The target is a peptide ABC transporter substrate-binding protein from Planctomycetia.

Target sequence: MVRQISEADWRILRQLEPIARDRFCDRILSEVVGRATDATVGSHERYLAVYRLLEKRDRALSDAFDGLRRSTAFLQLARMRSLGLITEEEFARFSPETRQVVAVFSGDSQA

Starting minibinder: QEELIEIIEFFEEMMAQMMELLARRLRRIRRRRAAAGGSYRYRRRRLLGGANGDDDEEDEEEEIRELLRMFLNFSRYFYRQLRIILARSQ

Predicted complex (target, then binder):
């Protein structure tokens, strides 16, 4: 098993990170629209629901994308994948070695 | 013997990455709690109309729970690899 992300895989991760972040933000914005337009809830309660939702989702966004570094790249990639933010085609671009490390943290590895 | 050294070094490196990620999460939790004591906390209480501490505590637990799941998956893999290596040395 490799212990450090290769430079080639690091470049792929750096390219994918903003795309994955935008996907997560799109998901969050869809949730916001759902909360904001729920006609069964009063306007003040809808405002508070949107506020709480964004506060909660900002934590998840920070955990997944804040401070992308080589020293935590495998775990951050595993997190992005577990959130469904990386397509299978995109994941396949990584080396077999990187994919194997990420699979260990997902529980998919059979060794 | 080289197989064992390699798996131990892999374990050490992955544990280091997990500890760094945990440390980042703990710093964010502490900053959020510190911020809750100022004008943000007063405004939040007024807007929310009540006690919302249970939501914050539940969110913090869920964040830690996810990291624990990754740790458990890794630990099972590591244990399995050690068993395989030891069985070969018999």
């Amino acid at each position: 098993m490799v212990r450090q992300i290769s430079e080639a895989d690091w470049r792929i991760l750096r390219q994918l990170e903003p795309i994955a972040r935008d996907r997560f933000c799109d998901r969050i914005l869809s949730e916001v629209v759902g909360r904001a337009t729920d006609a069964t809830v009063g306007s003040h309660e809808r405002y508070l629901a949107v506020y709480r939702l964004l506060e909660k989702r900002d934590r998840a966004l920070s955990d997944a994308f804040d401070g992308l570094r080589r020293s935590t790249a495998f775990l951050q990639l595993a997190r992005m994948r577990s959130l469904g933010l990386i397509t299978e085609e995109e994941f396949a671009r990584f080396s077999p070695e990187t994919r194997q490390v990420v699979a260990v943290f997902s529980g998919d590895s059979q060794a | 013997q080289e197989e064992l050294i390699e798996i131990i070094e892999f374990f050490e490196e992955m544990m280091a990455q997990m500890m760094e990620l945990l440390a980042r999460r703990l710093r964010r939790i502490r900053r959020r709690r510190a911020a809750a004591g100022g004008s943000y906390r007063y405004r939040r209480r007024r807007l929310l109309g009540g006690a919302n501490g249970d939501d914050d505590e539940e969110d913090e637990e869920e964040e830690i729970r996810e990291l624990l799941r990754m740790f458990l998956n890794f630990s099972r893999y590591f244990y399995r690899q050690l068993r395989i290596i030891l069985a070969r040395s018999q």

All structures and binding effects here are computed rather than measured, so they may be mistaken.

## Design 1: position 48

The edit is Leu48 to Phe, and the result is predicted to bind about as tightly as the starting design. In binder helix 2, the leucine touches target Leu48, and the ring also reaches target Tyr51 and Arg52. The extra contact brings no clear benefit, so the edit is dropped.

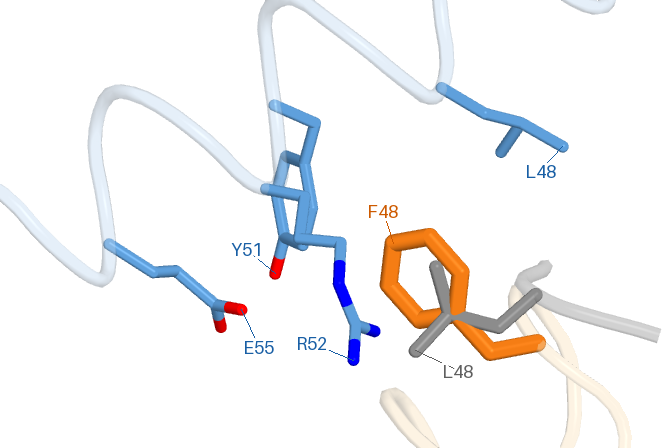
Leu48 to Phe beside target Leu48, Tyr51 and Arg52, with the old side chain gray, the new one orange and target residues blue. Only one of the repeated predictions is pictured each time, with dashes for its possible hydrogen bonds; the discussion ignores those that don't recur across predictions.

## Design 2: position 70

With Met70 to Phe in place, the target is engaged about as well as before in the model. This helix 3 methionine lies against hydrophobic target Leu75 and Phe105. Phenylalanine keeps both and adds target Ala78, while binder Phe74 loses target Val104, perhaps an even trade. Methionine stays.

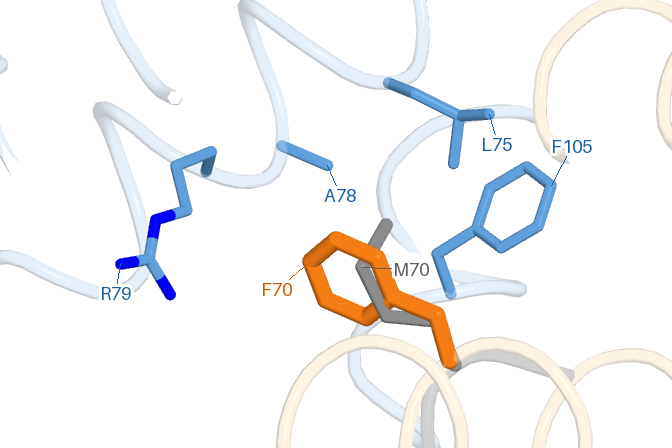
Met70 to Phe with target Leu75, Ala78 and Phe105.

## Design 3: positions 70 and 73

For Met70 to Tyr with Asn73 to Leu, predicted affinity is diminished. Tyrosine keeps target Phe105 but loses Leu75. Leucine cannot make the asparagine's hydrogen bond to the target Phe105 backbone, and it also loses target Gly107. Either edit could be responsible, and neither is kept.

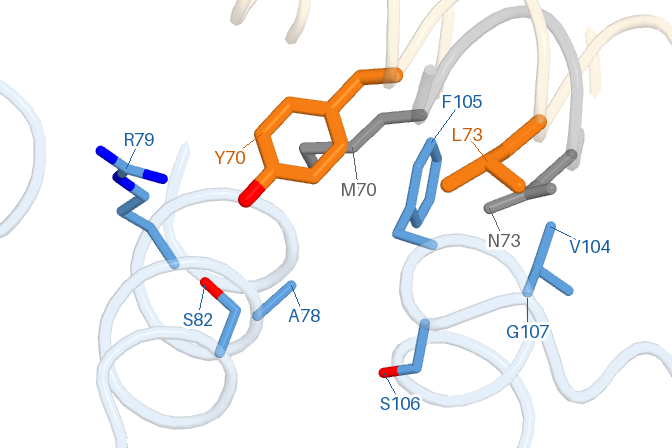
Met70 to Tyr and Asn73 to Leu near target Ala78, Phe105 and Gly107.

## Design 4: positions 20 and 66

Glu20 to Thr with Glu66 to Arg gives far weaker computed binding. Glu20, in helix 1, forms a salt bridge with target Arg69 and a hydrogen bond with Ser71, while Glu66, in helix 3, pairs with target Arg79. The variant cannot be placed reliably, so its contacts are unknown. Removing acids that face arginines is a plausible cause, and both edits are discarded.

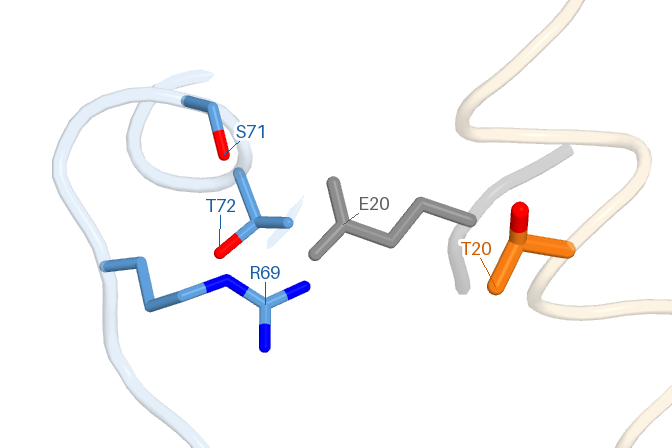
Glu20 to Thr with target Arg69, Ser71 and Thr72.

## Design 5: positions 63 and 70

The modelled grip of the variant with Glu63 to Thr and Met70 to Leu neither tightens nor loosens appreciably. Threonine escapes the glutamate's likely repulsion from target Asp63 but gives up contact with target Arg59. Leucine covers target Leu75 and Phe105 as methionine does. The starting design remains the best so far.

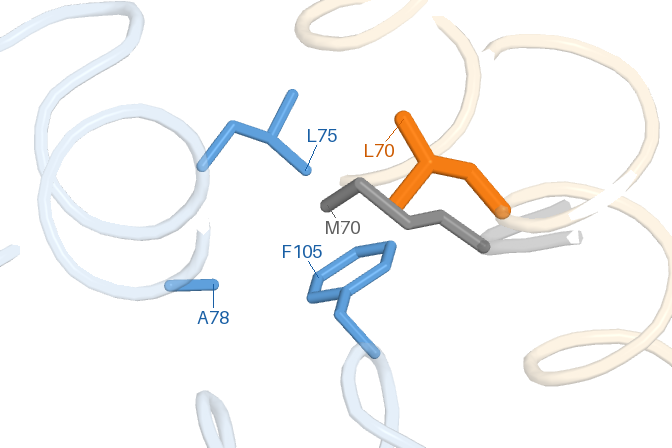
Met70 to Leu with target Leu75, Ala78 and Phe105.

## Design 6: positions 1, 10 and 44

With Gln1 to Ser, Phe10 to Trp and Arg44 to Leu, predicted affinity goes up. In helix 1, Phe10 sits against the target's N-terminal loop and Val101. Tryptophan stays there and adds a hydrogen bond to the target Val2 backbone, which phenylalanine's ring cannot donate. Binder Gln17 also gains one to the target Arg3 backbone.

Position 1 has no stable contact either way, and Leu44 loses the arginine's faint touch on target Glu55. Tryptophan is the likeliest contributor, though it is not tested alone. All three edits carry forward.

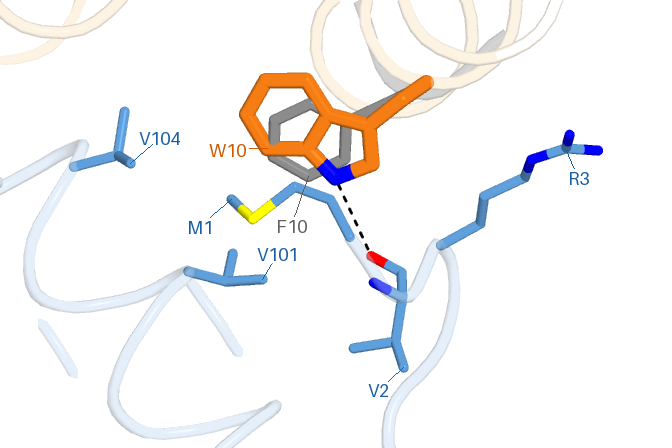
Phe10 to Trp with target Met1, Val2, Arg3 and Val101.

## Design 7: positions 18 and 63

The edits are Met18 to Trp and Glu63 to Val, and the result is a tighter predicted binder than the best design so far. Met18, in helix 1, touches target Leu75 and Phe105, while tryptophan sets its broad ring against Leu75 alone. Valine stays beside target Asp63 without the competing negative charge.

Relief of repulsion may help, but removing that charge in design 5 brought no net gain, so the credit is uncertain. Both edits are kept.

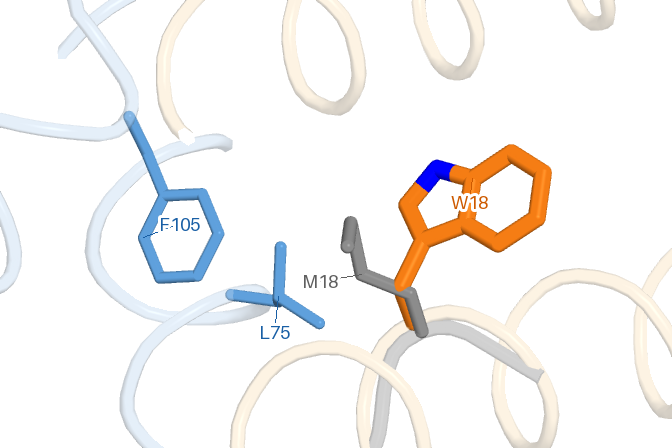
Met18 to Trp with target Leu75 and Phe105.

## Design 8: position 55

With Asp55 to Glu in place, the target is predicted to be engaged equally well. This helix 3 aspartate only grazes target Arg52 and Arg59, and the longer acid finds no lasting partner. Aspartate stays.

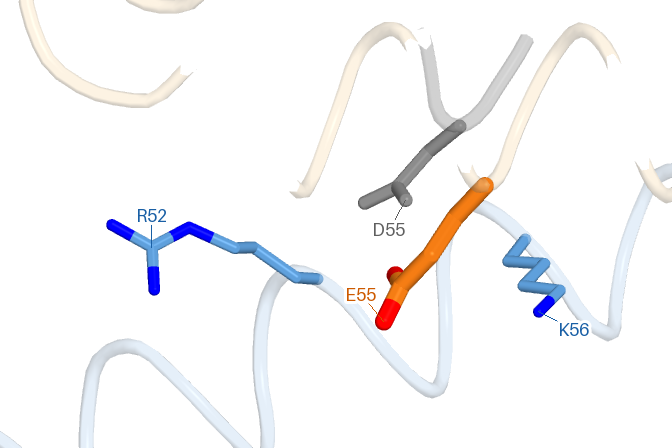
Asp55 to Glu near target Arg52 and Lys56.

## Design 9: positions 13 and 41

For Glu13 to Asp with Arg41 to Gly, computed affinity is retained. The shorter acid in helix 1 trades a hydrogen bond to target Gln4 for a salt bridge with target Arg3. In helix 2, glycine gives up contact with target Glu55. The changes may cancel or simply matter little, and neither is adopted.

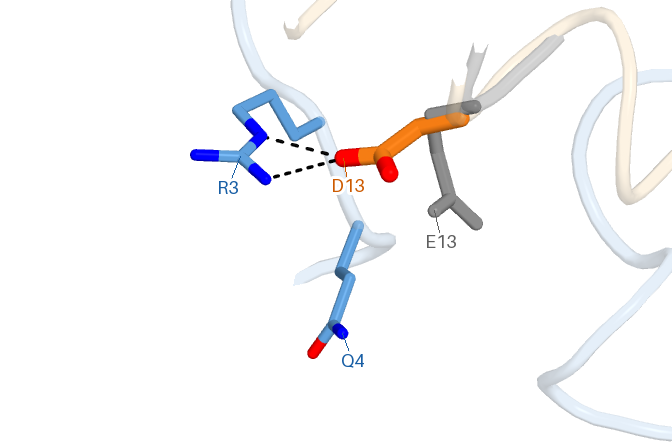
Glu13 to Asp with target Arg3 and Gln4.

## Design 10: positions 9, 20 and 77

Glu9 to Asp, Glu20 to Lys and Tyr77 to Ile together give far weaker computed binding. Asp9, apparently too short, loses the salt bridge to target Arg3. Lys20 keeps target Thr72 but loses the bonds to Arg69 and Ser71, and it brings positive charge toward that arginine. Ile77, in helix 3, keeps target Val104 but not Met1.

The charge reversal looks suspect, but all three edits lose something. None is kept.

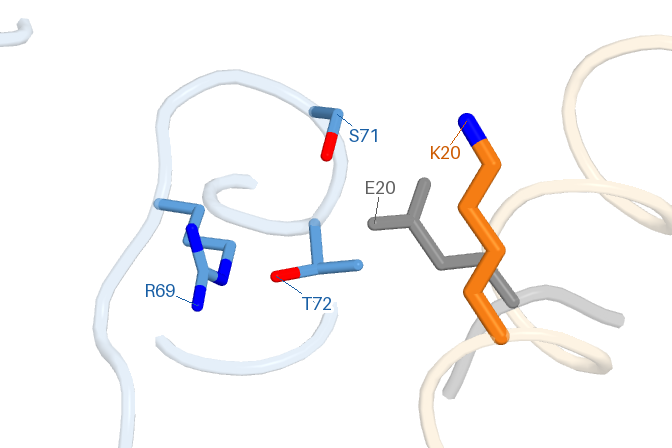
Glu20 to Lys with target Arg69, Ser71 and Thr72.

## Design 11: position 66

With Glu66 to Arg alone, the modelled grip loosens sharply, and no dependable bound arrangement emerges. Replacing the salt-bridge partner of target Arg79 with another arginine presumably turns attraction into repulsion. This edit could account for design 4 by itself, which leaves the cost of Glu20 to Thr unknown. Glu66 stays.

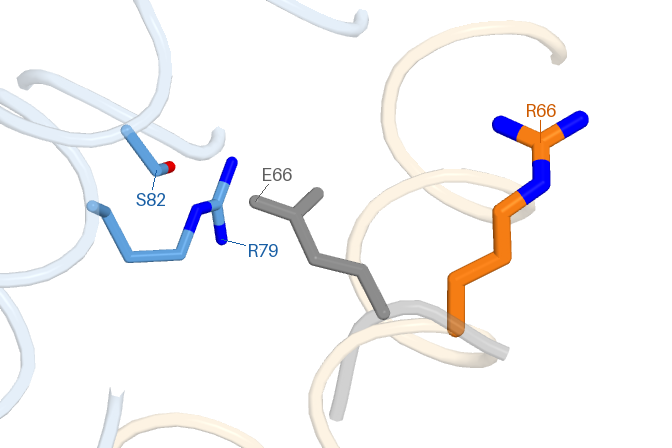
Glu66 to Arg, with the variant laid onto the earlier design's pose, near target Arg79 and Ser82.

## Design 12: positions 44 and 45

With Leu44 to Met and Arg45 to Gly, predicted affinity stays about the same. Methionine swaps contact with target Tyr51 for a brush against target Leu48. Glycine removes a salt bridge to target Glu55, but also a like-charge approach to target Arg59. These helix 2 contacts seem dispensable or offsetting, and the edits are dropped.

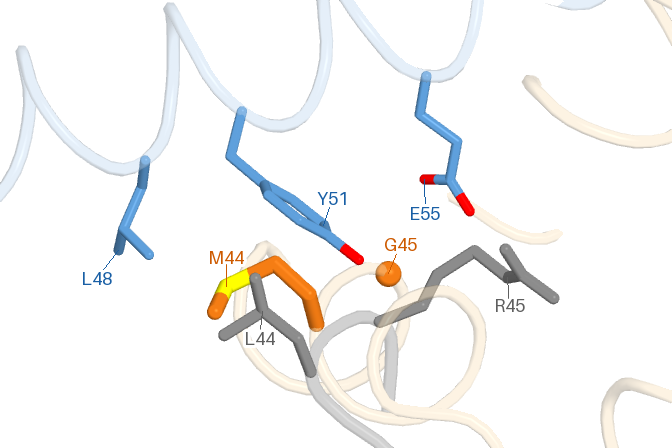
Leu44 to Met and Arg45 to Gly with target Leu48, Tyr51 and Glu55.

## Design 13: position 77

The edit is Tyr77 to Glu, and the result is a looser predicted binder than the best design so far. Glutamate still touches target Met1 and Val104 and even adds a hydrogen bond to target Ser109, so lost partners do not explain it. A charged group probably suits these nonpolar neighbours less well than an aromatic ring. Tyrosine stays.

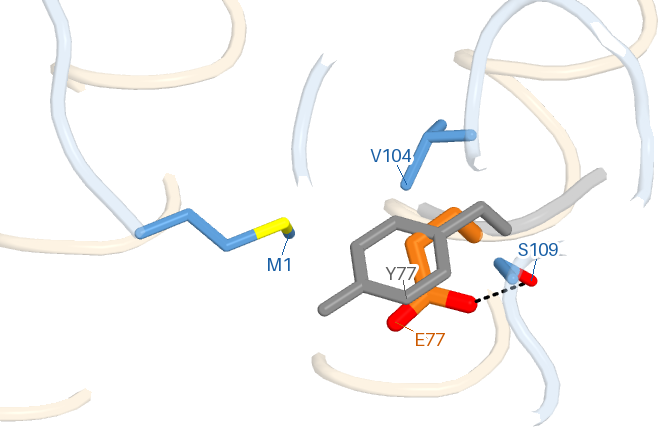
Tyr77 to Glu with target Met1, Val104 and Ser109.

## Design 14: positions 40 and 42

With Tyr40 to Pro and Tyr42 to His in place, the target is engaged about as well in the model. Neither helix 2 position holds a contact with the target before or after, which probably explains it. Both tyrosines stay.

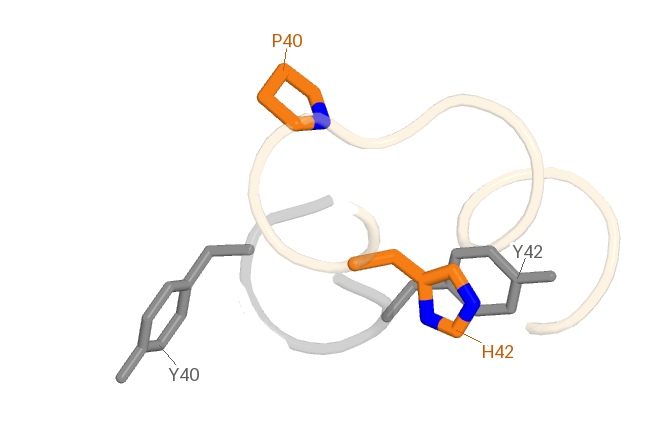
Tyr40 to Pro and Tyr42 to His, with the old binder laid onto the new pose and no target residue close enough to draw.

## Design 15: position 21

For Leu21 to Tyr, predicted affinity improves over the best design so far. This helix 1 leucine touches only target Leu75, whereas tyrosine spans target Thr72, Leu75 and Gln76. Nearby, binder Arg24 gains a salt bridge with target Asp66, though a few contacts elsewhere are lost. A ring with a polar tip plausibly suits this mixed polar and nonpolar surface. The edit is kept.

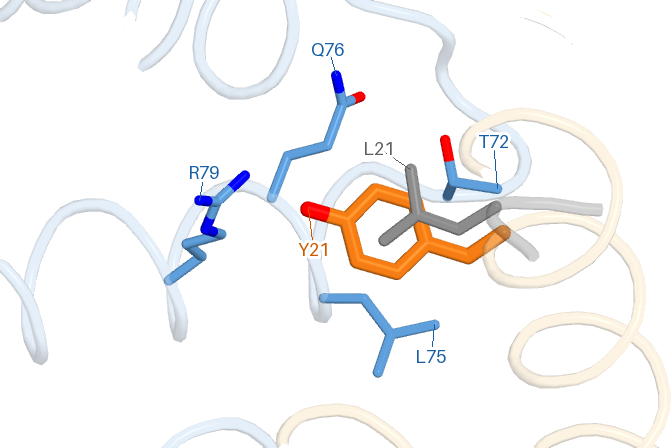
Leu21 to Tyr with target Thr72, Leu75 and Gln76.

## Design 16: position 33

Arg33 to Glu leaves computed binding essentially unaltered. Neither side chain at this helix 1 position engages the target, so the charge reversal seems to matter little. It is not adopted.

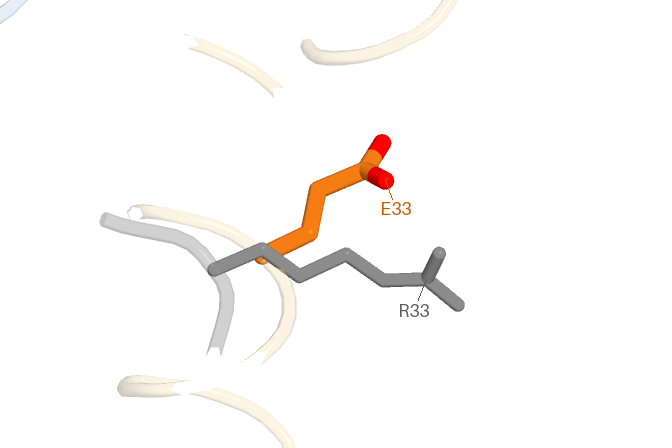
Arg33 to Glu, with no target residue close enough to draw.

## What this target wants

The overall best is design 15, which carries Gln1 to Ser, Phe10 to Trp, Met18 to Trp, Leu21 to Tyr, Arg44 to Leu and Glu63 to Val. It is predicted to bind far better than the start, with a confidently modelled interface.

Final sequence: SEELIEIIEWFEEMMAQWMEYLARRLRRIRRRRAAAGGSYRYRLRRLLGGANGDDDEEDEEEVIRELLRMFLNFSRYFYRQLRIILARSQ

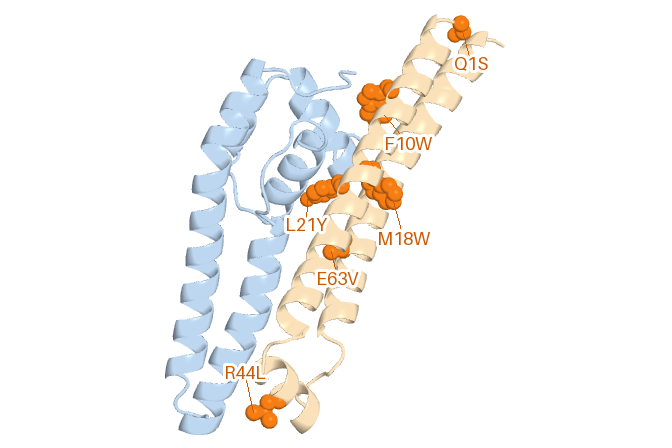
The final complex, with the target pale blue, the binder pale orange and side chains that differ from the start as orange spheres.

Binder helices 1 and 3 carry most of the interface. The predictions favor aromatic side chains there: Tyr21 across target Thr72, Leu75 and Gln76, and Tyr77 against target Met1 and Val104. Trp10 at the target's N-terminus, Trp18 on target Leu75 and uncharged Val63 also look favorable, though each arrived with other edits. Position 70 tolerates Met, Leu or Phe.

Among polar residues, the clearest preference is for glutamate at position 66, opposite target Arg79. With less certainty, the predictions support keeping Glu9 by target Arg3, Glu20 by target Arg69 and Ser71, and Asn73 on the target Phe105 backbone. They argue against arginine at 66, glutamate at 77 and probably lysine at 20, and they suggest little to gain from editing helix 2 or position 33.